Fitting an antibody to the helical surface of ComFB

The site on competence protein ComFB, from Chromatiales, poses a problem of mixed chemistry. Its helices and loops set hydrophobic side chains among acids, bases and amides, so a binder must cover the greasy patches without stranding the polar groups beside them. All structures and outcomes here are model predictions, untested by experiment.

The target sequence: MNFDEIHNYYEQLVINYLVETAIQEHQLTDSDLIVDVACIALNRLPARYIRHDVDMAFFLTSHERLQMQHRVIQEIKTAITQVKARHAEDDLV

The starting antibody Fv: VH: EVQLQESGTELVKPGASVKISCKASGYTFTDHYMHWVKQRPEQGLEWIGYIDPEKDEGKYNEKFKVKATLTADQSSSTAYMQLNSLTSEDSAVYFCKRDSSYRGREEYWGQGTTLTVSS VL: DIELTQSPSSLSASLGGKVTITCKASQDIFIYLGWYQHKPGKGPRLLIHYTRNLQPGIPSRFRGSGSGRDYSFSISNLEGGDIATYYCLQYFAGLTFGGGTKLEIK

In silico complex, binder last:
């Protein structure tokens, strides 16, 4: 049995969007905070566990793909706001 | 060690059929899909389709749906591609490729099977 | 079907130089793009997946970038072993290879 292939399809969508945008669009440079954002965003996205990435290339409609992308962006923005608020609160200590 | 061993070079006549094999070893055969890729020097690489060896079910590039039939035999850990109604345009090198691992990003290719369709 | 337009179809460069190859998709593929190296007599080798993620063992002189419909692949510090044909592959909807780019090194 090989459980190493089980993963959430949203993982790569979240990670790649953050790598592209965290510094330039959101001024988020601390890697630990960026990883925290990814965790928060993934916890707010639907569970989409799969064994084979290629299945998604054949089973999703164009509409579903657009919905998934839009939701990833929204959940990342929400997670960034939450992380920034938490970080600002810790700095007031 | 993961290895994909393809059948050897094939010389066939137009109109015939051929069945190319890809024997897998070094991993659990049913854990990964097996893809097939056509390579011609002027046309580059073309994805043909894949087979799910657990279910013996395939997905195909529309261009190849009639030309190719993909199957798998779990007992021999071997994937097969049958090509029908051969023409000179089917002369190519055909690769099998195991799906990439998610965690290790490992991807494995067969050595290629050269098919020559000639009268 | 999603089409990939890969440019240039061939190019020539000097050892130690840098080259850039582009791949334009007929529609947004949302970073689902990989880059392959293919040398004669061998199977293709995956270099980059998800636009910019290097495969294990691939040196950082190989780089990918892009988003939407427009993607780029570059090789810096060119070596003789980089002589190959390079292909993009999209896996957003179906699987489609680009037309390929033959790289020669003078």
């Amino acid at each position: 049995m090989n459980f190493d292939e089980i993963h959430n399809y949203y993982e790569q969508l979240v990670i790649n969007y953050l790598v592209e945008t965290a510094i330039q669009e959101h001024q988020l440079t601390d890697s630990d905070l960026i990883v925290d954002v990814a965790c928060i965003a993934l916890n707010r996205l639907p569970a989409r566990y799969i064994r084979h990435d290629v299945d998604m290339a054949f089973f999703l409609t164009s509409h579903e793909r657009l919905q998934m992308q839009h939701r990833v962006i929204q959940e990342i923005k929400t997670a960034i706001t939450q992380v920034k608020a938490r970080h600002a609160e810790d700095d007031l200590v | 060690e993961v290895q994909l061993q393809e059948s050897g070079t094939e010389l066939v006549k137009p109109g015939a059929s051929v069945k190319i094999s890809c024997k897998a070893s070094g991993y659990t055969f049913t854990d990964h899909y097996m893809h097939w890729v056509k390579q011609r020097p002027e046309q580059g690489l073309e994805w043909i389709g894949y087979i799910d060896p657990e279910k013996d079910e395939g997905k195909y590039n529309e261009k190849f749906k009639v030309k190719a039939t993909l199957t798998a035999d779990q007992s021999s850990s071997t994937a097969y591609m049958q090509l029908n109604s051969l023409t000179s345009e089917d002369s190519a090198v055909y690769f099998c490729k195991r799906d990439s691992s998610y965690r290790g990003r490992e991807e494995y290719w067969g050595q290629g099977t050269t098919l020559t369709v000639s009268s | 079907d999603i089409e990939l337009t890969q440019s240039p179809s061939s190019l020539s460069a000097s050892l130690g130089g840098k080259v850039t190859i582009t791949c334009k998709a007929s529609q947004d593929i949302f970073i689902y793009l990989g880059w392959y190296q293919h040398k004669p007599g061998k199977g293709p080798r995956l270099l980059i997946h998800y636009t910019r993620n290097l495969q294990p063992g691939i040196p950082s002189r190989f780089r990918g970038s892009g988003s939407g419909r427009d993607y780029s692949f570059s090789i810096s510090n060119l070596e003789g072993g980089d002589i190959a044909t390079y292909y993009c592959l999209q896996y957003f909807a179906g699987l489609t290879f680009g037309g390929g780019t033959k790289l020669e090194i003078k």

Numbering runs sequentially along each chain. Antibody residues are marked heavy or light, and all others belong to the target. The starting design serves as the current lead.

The first candidate is heavy Asp31Phe + Tyr50His + Tyr102Phe. Heavy Asp31 pairs with Arg51, heavy Tyr50 rests on Val54 and Phe58, and heavy Tyr102 hydrogen-bonds to Glu5, Glu11 and Gln12. The set is computed to be unfavorable. Heavy His50 keeps its packing, but heavy Phe31 offers Arg51 only a backbone bond and heavy Phe102 shifts to Asp53. Lost polar pairing is a plausible cause, though no one replacement can be blamed.

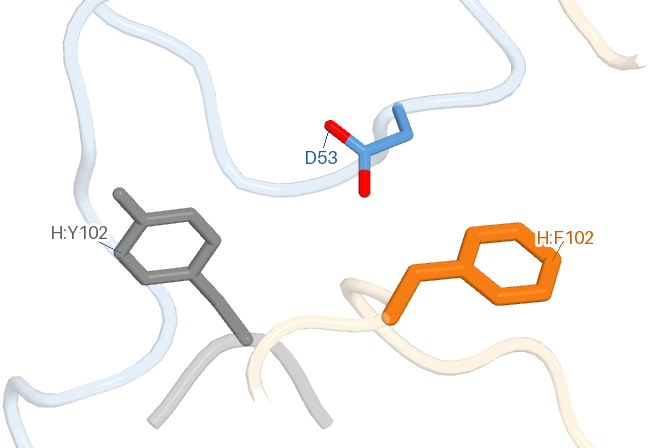
Heavy Tyr102Phe near Asp53, with the old binder overlaid on the new pose, the old side chain gray, the new orange and target residues blue. In every panel, a dashed line is a polar contact in that particular model; the text goes by what most predictions agree on, which may be fewer bonds.

Next comes heavy Arg103Leu + heavy Arg105Tyr + light Tyr50His. Heavy Arg103 binds Glu11 and the backbone of Asp4 and Ile6, heavy Arg105 grazes Gln12, and light Tyr50 contacts Gln12 and Asp53. Together they are predicted to diminish binding. Both new heavy side chains largely disengage, and light His50 lacks the Asp53 hydrogen bond. Removing positive charge from an acidic neighborhood may contribute.

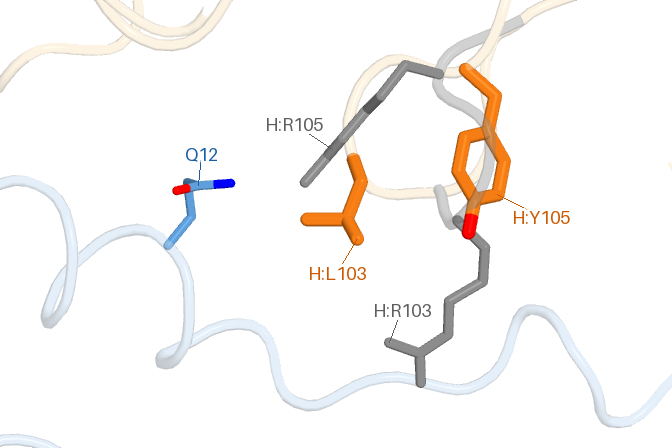
Heavy Arg103Leu + Arg105Tyr near Gln12, with the old binder overlaid on the new pose.

Light Ala93Glu changes a CDR-L3 residue that just brushes Ala57 and Arg65. It is predicted to boost binding and becomes the current lead. The glutamate forms a salt bridge with Arg65 and a hydrogen bond with Ser62, apparently reaching partners that a methyl group cannot satisfy.

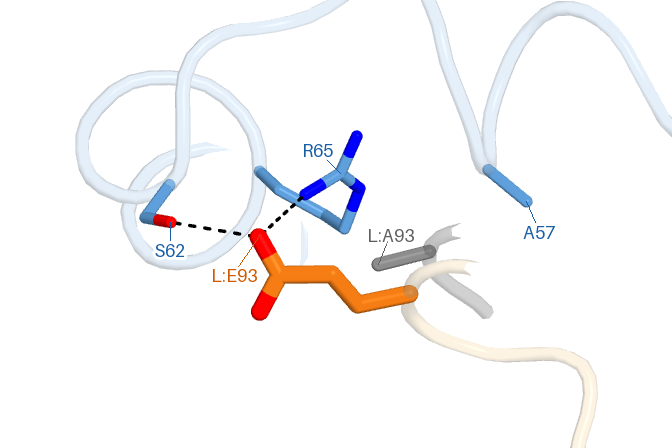
Light Ala93Glu with Ala57, Ser62 and Arg65.

In heavy Asp99Ser + light Ile31Val + light Leu95Ile, the outgoing residues respectively skim Val54, lie against Asn16 and Tyr17, and cover Phe58. The combination is computed to be strongly unfavorable. No reliable binding arrangement emerges, so there are no contacts to explain why.

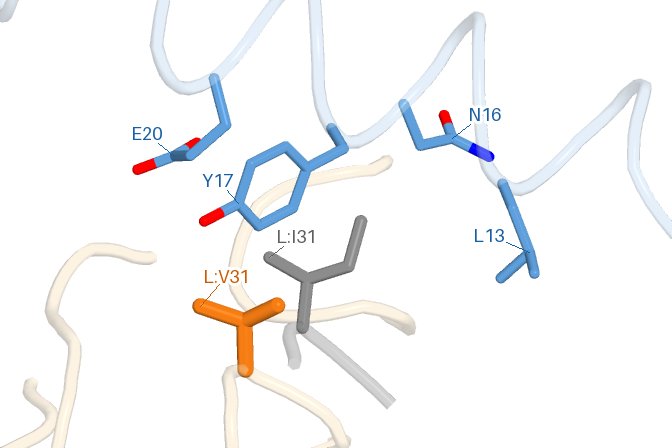
Light Ile31Val overlaid on the earlier design's pose, with Leu13, Asn16, Tyr17 and Glu20.

Heavy His32Tyr enlarges a CDR-H1 ring lying against Glu5. Predicted binding is essentially unchanged, and the lead stays. Tyrosine makes the same contact, suggesting that either ring serves.

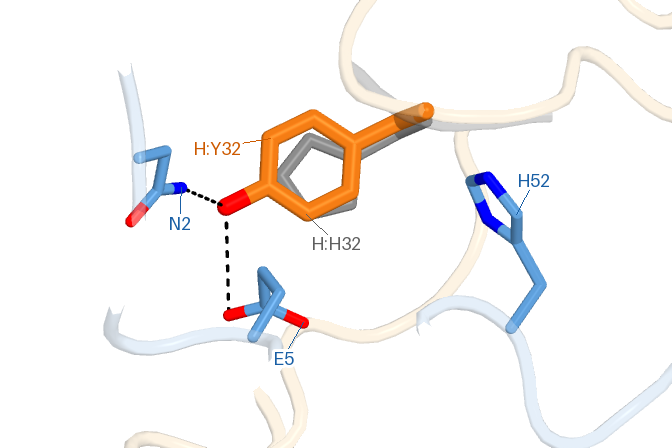
Heavy His32Tyr with Asn2, Glu5 and His52.

Heavy His32Tyr + heavy Arg105Gly + light Glu93Ala pairs that ring replacement with changes to two charged residues, which in this lead bind Asp53 and Arg65 respectively. The result is computed to be unfavorable. Both salt bridges and the Ser62 bond vanish, and heavy Tyr32 barely reaches Glu5. Undoing the earlier glutamate gain probably accounts for some of the loss.

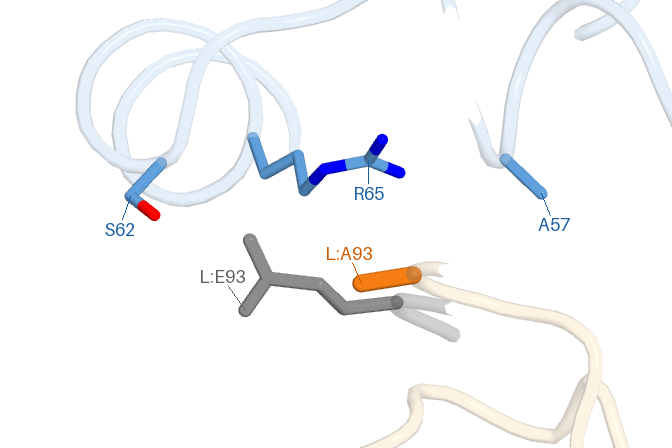
Light Glu93Ala with Ala57, Ser62 and Arg65.

Heavy Tyr33Ile alters a CDR-H1 residue that packs against His52, Val54 and Asp55 and hydrogen-bonds to the last. This is predicted to diminish binding. Isoleucine keeps His52 and Val54 but loses Asp55, which now sits near heavy Asp52, where the like charges may repel.

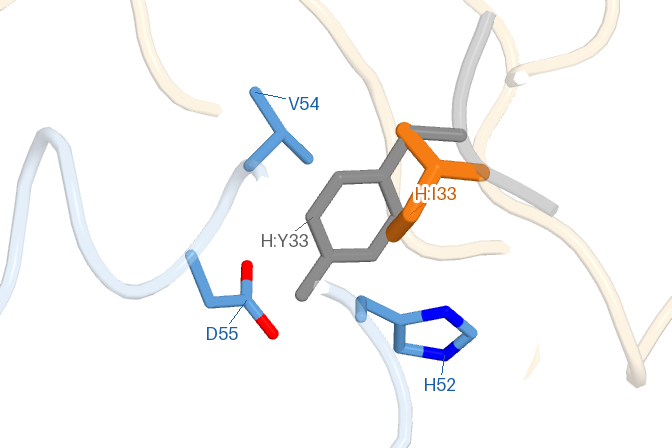
Heavy Tyr33Ile with His52, Val54 and Asp55.

Heavy Arg105Lys swaps the base that pairs with Asp53. The computed effect is neutral, and arginine is kept. Lysine finds no steady partner, so this salt bridge seems dispensable.

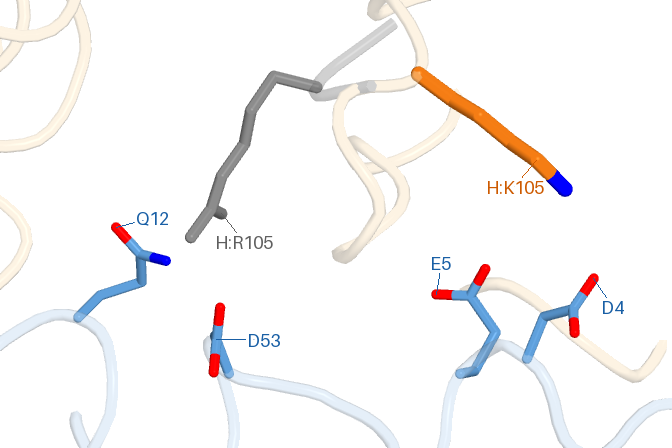
Heavy Arg105Lys with Asp4, Glu5, Gln12 and Asp53.

Heavy Tyr33Arg puts a positive charge in place of the ring that meets His52, Val54 and Asp55. Predicted binding diminishes sharply, and the complex has no dependable pose. Opposite charge near Asp55 appears to be no substitute for tyrosine's shape and hydroxyl.

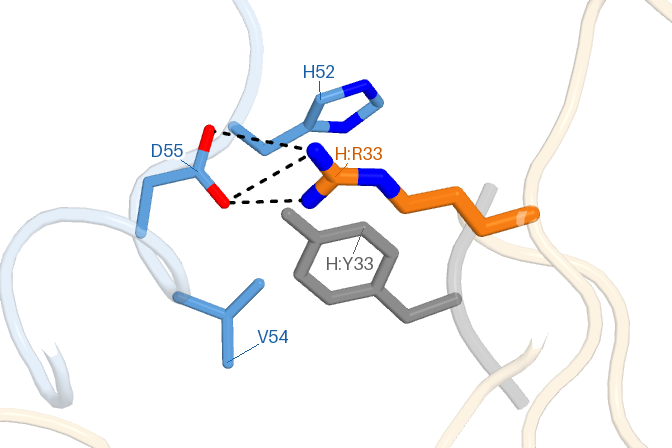
Heavy Tyr33Arg with His52, Val54 and Asp55.

Heavy Tyr33Phe removes only the hydroxyl that bonds to Asp55. It is computed to be strongly unfavorable. The ring still touches His52, Val54 and Asp55, which points to the missing hydrogen bond, even though heavy Tyr50 now supplies one to Asp55. The contacts do not explain why phenylalanine fares worse than isoleucine.

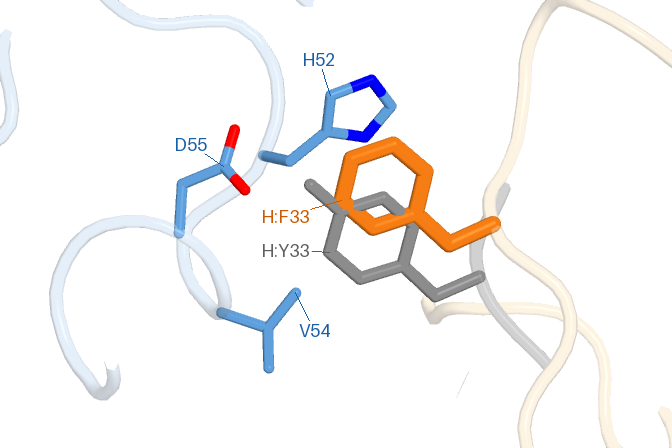
Heavy Tyr33Phe with His52, Val54 and Asp55.

Light Arg52Gln neutralizes a CDR-L2 residue resting on Val19. Binding is predicted to stay about level, and the replacement is not adopted. Glutamine scarcely touches Val19, implying that this contact contributes little.

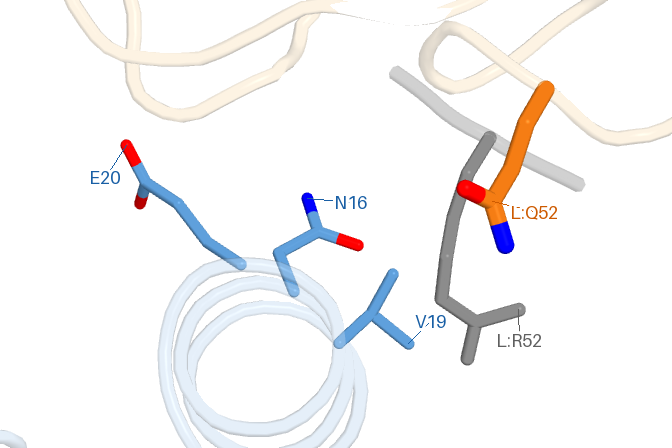
Light Arg52Gln with Asn16, Val19 and Glu20.

Light Tyr32His shrinks a CDR-L1 ring that hydrogen-bonds to Tyr9 and Gln69 and packs against Leu13. The change is computed to be favorable, giving a new current lead. Histidine keeps the Tyr9 bond and Leu13 contact but releases Gln69, while light Tyr50 gains contact with Leu13. A smaller ring may let the neighboring loops settle against the helix.

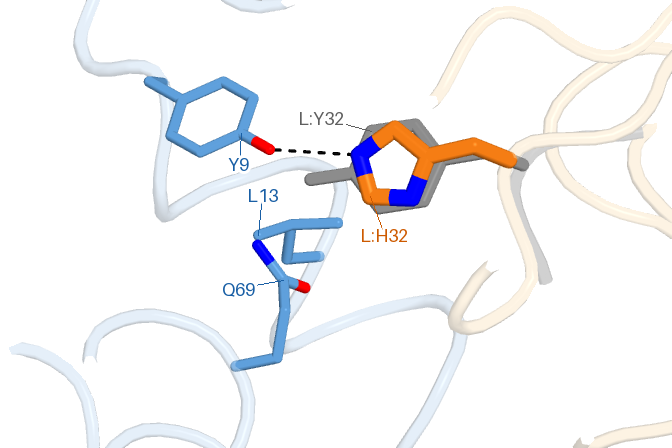
Light Tyr32His with Tyr9, Leu13 and Gln69.

Light Ile31Val, now alone, trims the side chain on Asn16 and Tyr17. Predicted binding holds steady, so the lead stands. Valine adds Glu20 to those contacts, and light Gly66 bonds to Glu20 through its backbone, but losses at Glu11 and Leu13 may offset this.

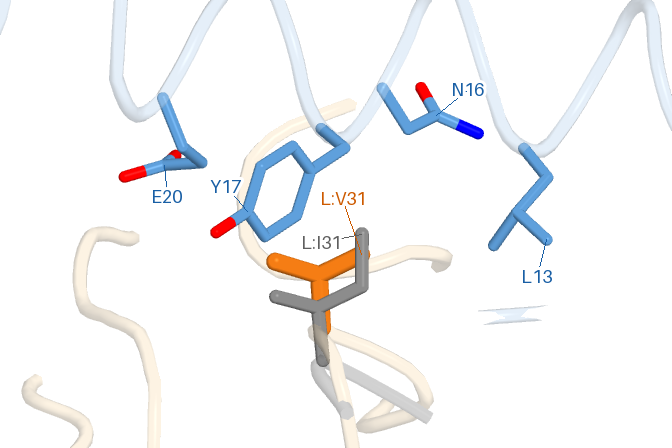
Light Ile31Val with Leu13, Asn16, Tyr17 and Glu20.

Heavy Asp31Asn removes the charge from a residue now hydrogen-bonded to Asn2. The change is computed to be neutral and is set aside. Asparagine only grazes Asn2, Arg51 and His52, so the original bond seems to matter little.

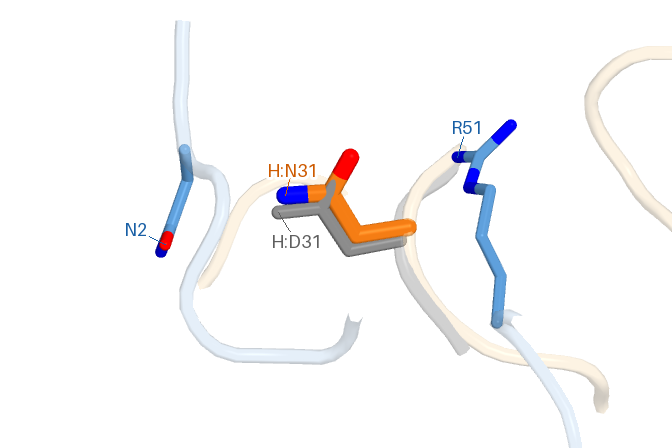
Heavy Asp31Asn with Asn2 and Arg51.

Heavy His32Tyr + heavy Asp99Glu + light Ile31Val revisits the residues on Glu5 and on Asn16 and Tyr17, and lengthens a CDR-H3 acid that hardly reaches His52 and Val54. The trio is predicted to boost binding, and all three enter the current lead. Heavy Glu99 hydrogen-bonds to His52, heavy Tyr32 does likewise with Glu5, and light Val31 touches Glu20. The tyrosine and valine were each neutral alone, which makes the longer acid an appealing explanation, but it is never isolated and the three may cooperate.

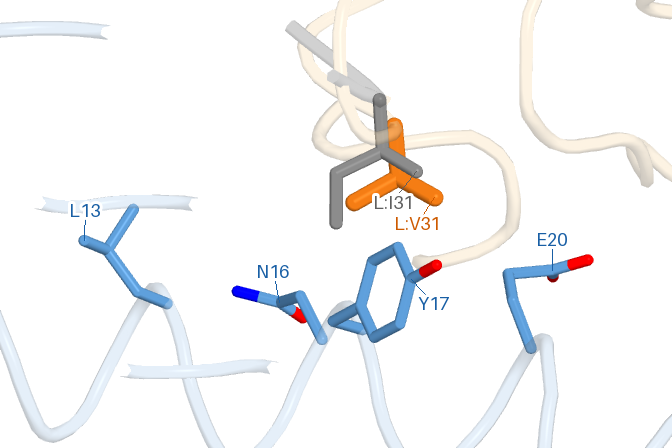
Light Ile31Val with Leu13, Asn16, Tyr17 and Glu20, in the triple replacement.

Heavy Tyr50Asp puts an acid where a CDR-H2 ring covers Val54 and Phe58. Little change in binding is predicted, and tyrosine stays. Aspartate barely contacts Val54, but heavy His35 packs there and heavy Lys59 pairs with Asp55, perhaps compensating for the ring and for salt bridges lost elsewhere.

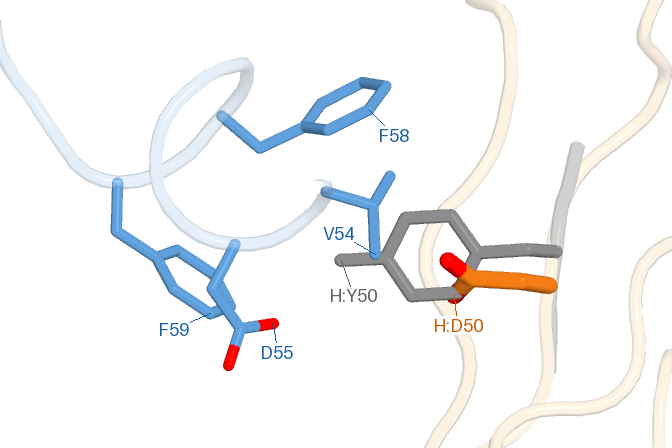
Heavy Tyr50Asp with Val54, Asp55, Phe58 and Phe59.

Heavy Glu99Ser + light His32Thr + light Gly94Leu changes residues bonded to His52, Tyr9 and the Ala57 backbone, respectively. This is computed to be highly unfavorable, with no credible pose. The shorter side chains may miss their partners, or leucine may crowd a close backbone approach, but these effects cannot be separated.

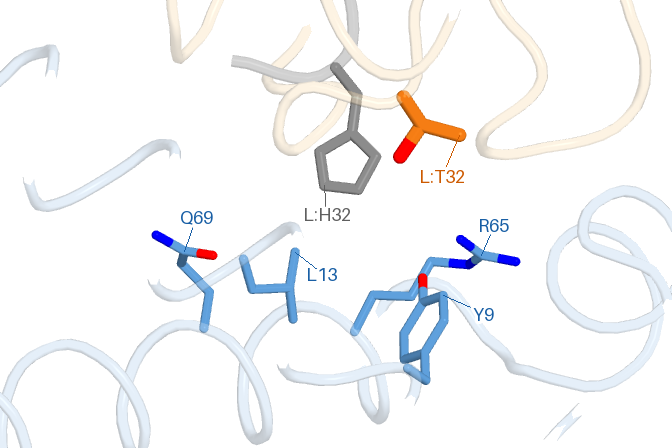
Light His32Thr with Tyr9, Leu13, Arg65 and Gln69.

The best design overall carries heavy His32Tyr + Asp99Glu and light Ile31Val + Tyr32His + Ala93Glu. It is predicted to bind far better than the start, with a confidently modelled interface.

Its sequence: VH: EVQLQESGTELVKPGASVKISCKASGYTFTDYYMHWVKQRPEQGLEWIGYIDPEKDEGKYNEKFKVKATLTADQSSSTAYMQLNSLTSEDSAVYFCKRESSYRGREEYWGQGTTLTVSS VL: DIELTQSPSSLSASLGGKVTITCKASQDIFVHLGWYQHKPGKGPRLLIHYTRNLQPGIPSRFRGSGSGRDYSFSISNLEGGDIATYYCLQYFEGLTFGGGTKLEIK

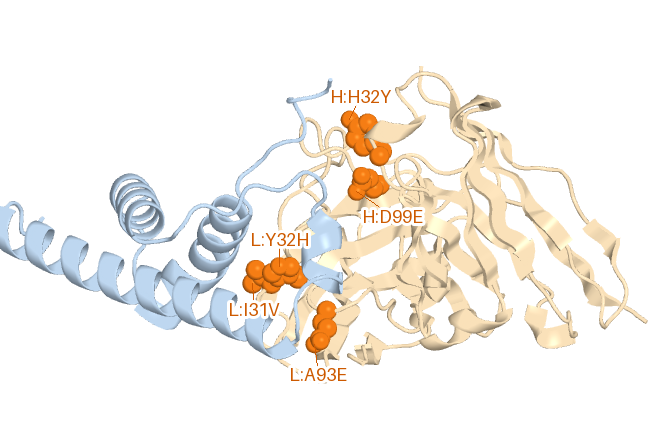
The final complex, with the target pale blue, the binder pale orange and side chains that differ from the start as orange spheres.

For this target, the predictions favor polar groups that reach specific partners. The clearest cases are tyrosine at heavy 33, whose hydroxyl meets Asp55, glutamate at light 93 for Arg65 and Ser62, and histidine at light 32 beside Tyr9. Glutamate at heavy 99, facing His52, is favored in company with heavy Tyr32 and light Val31. Heavy Trp47 and light Leu95 cover Phe58, light Phe30 and Phe92 cover the helix around Leu66, and light Gly94 bonds to the Ala57 backbone, though none is tested singly. Heavy 31, 50 and 105 and light 52 tolerate the single replacements tried. The predictions argue against giving up heavy Tyr33 and, less directly because only combinations were tried, against stripping the polar groups from heavy 102 and 103, putting serine at heavy 99 or adding bulk at light 94.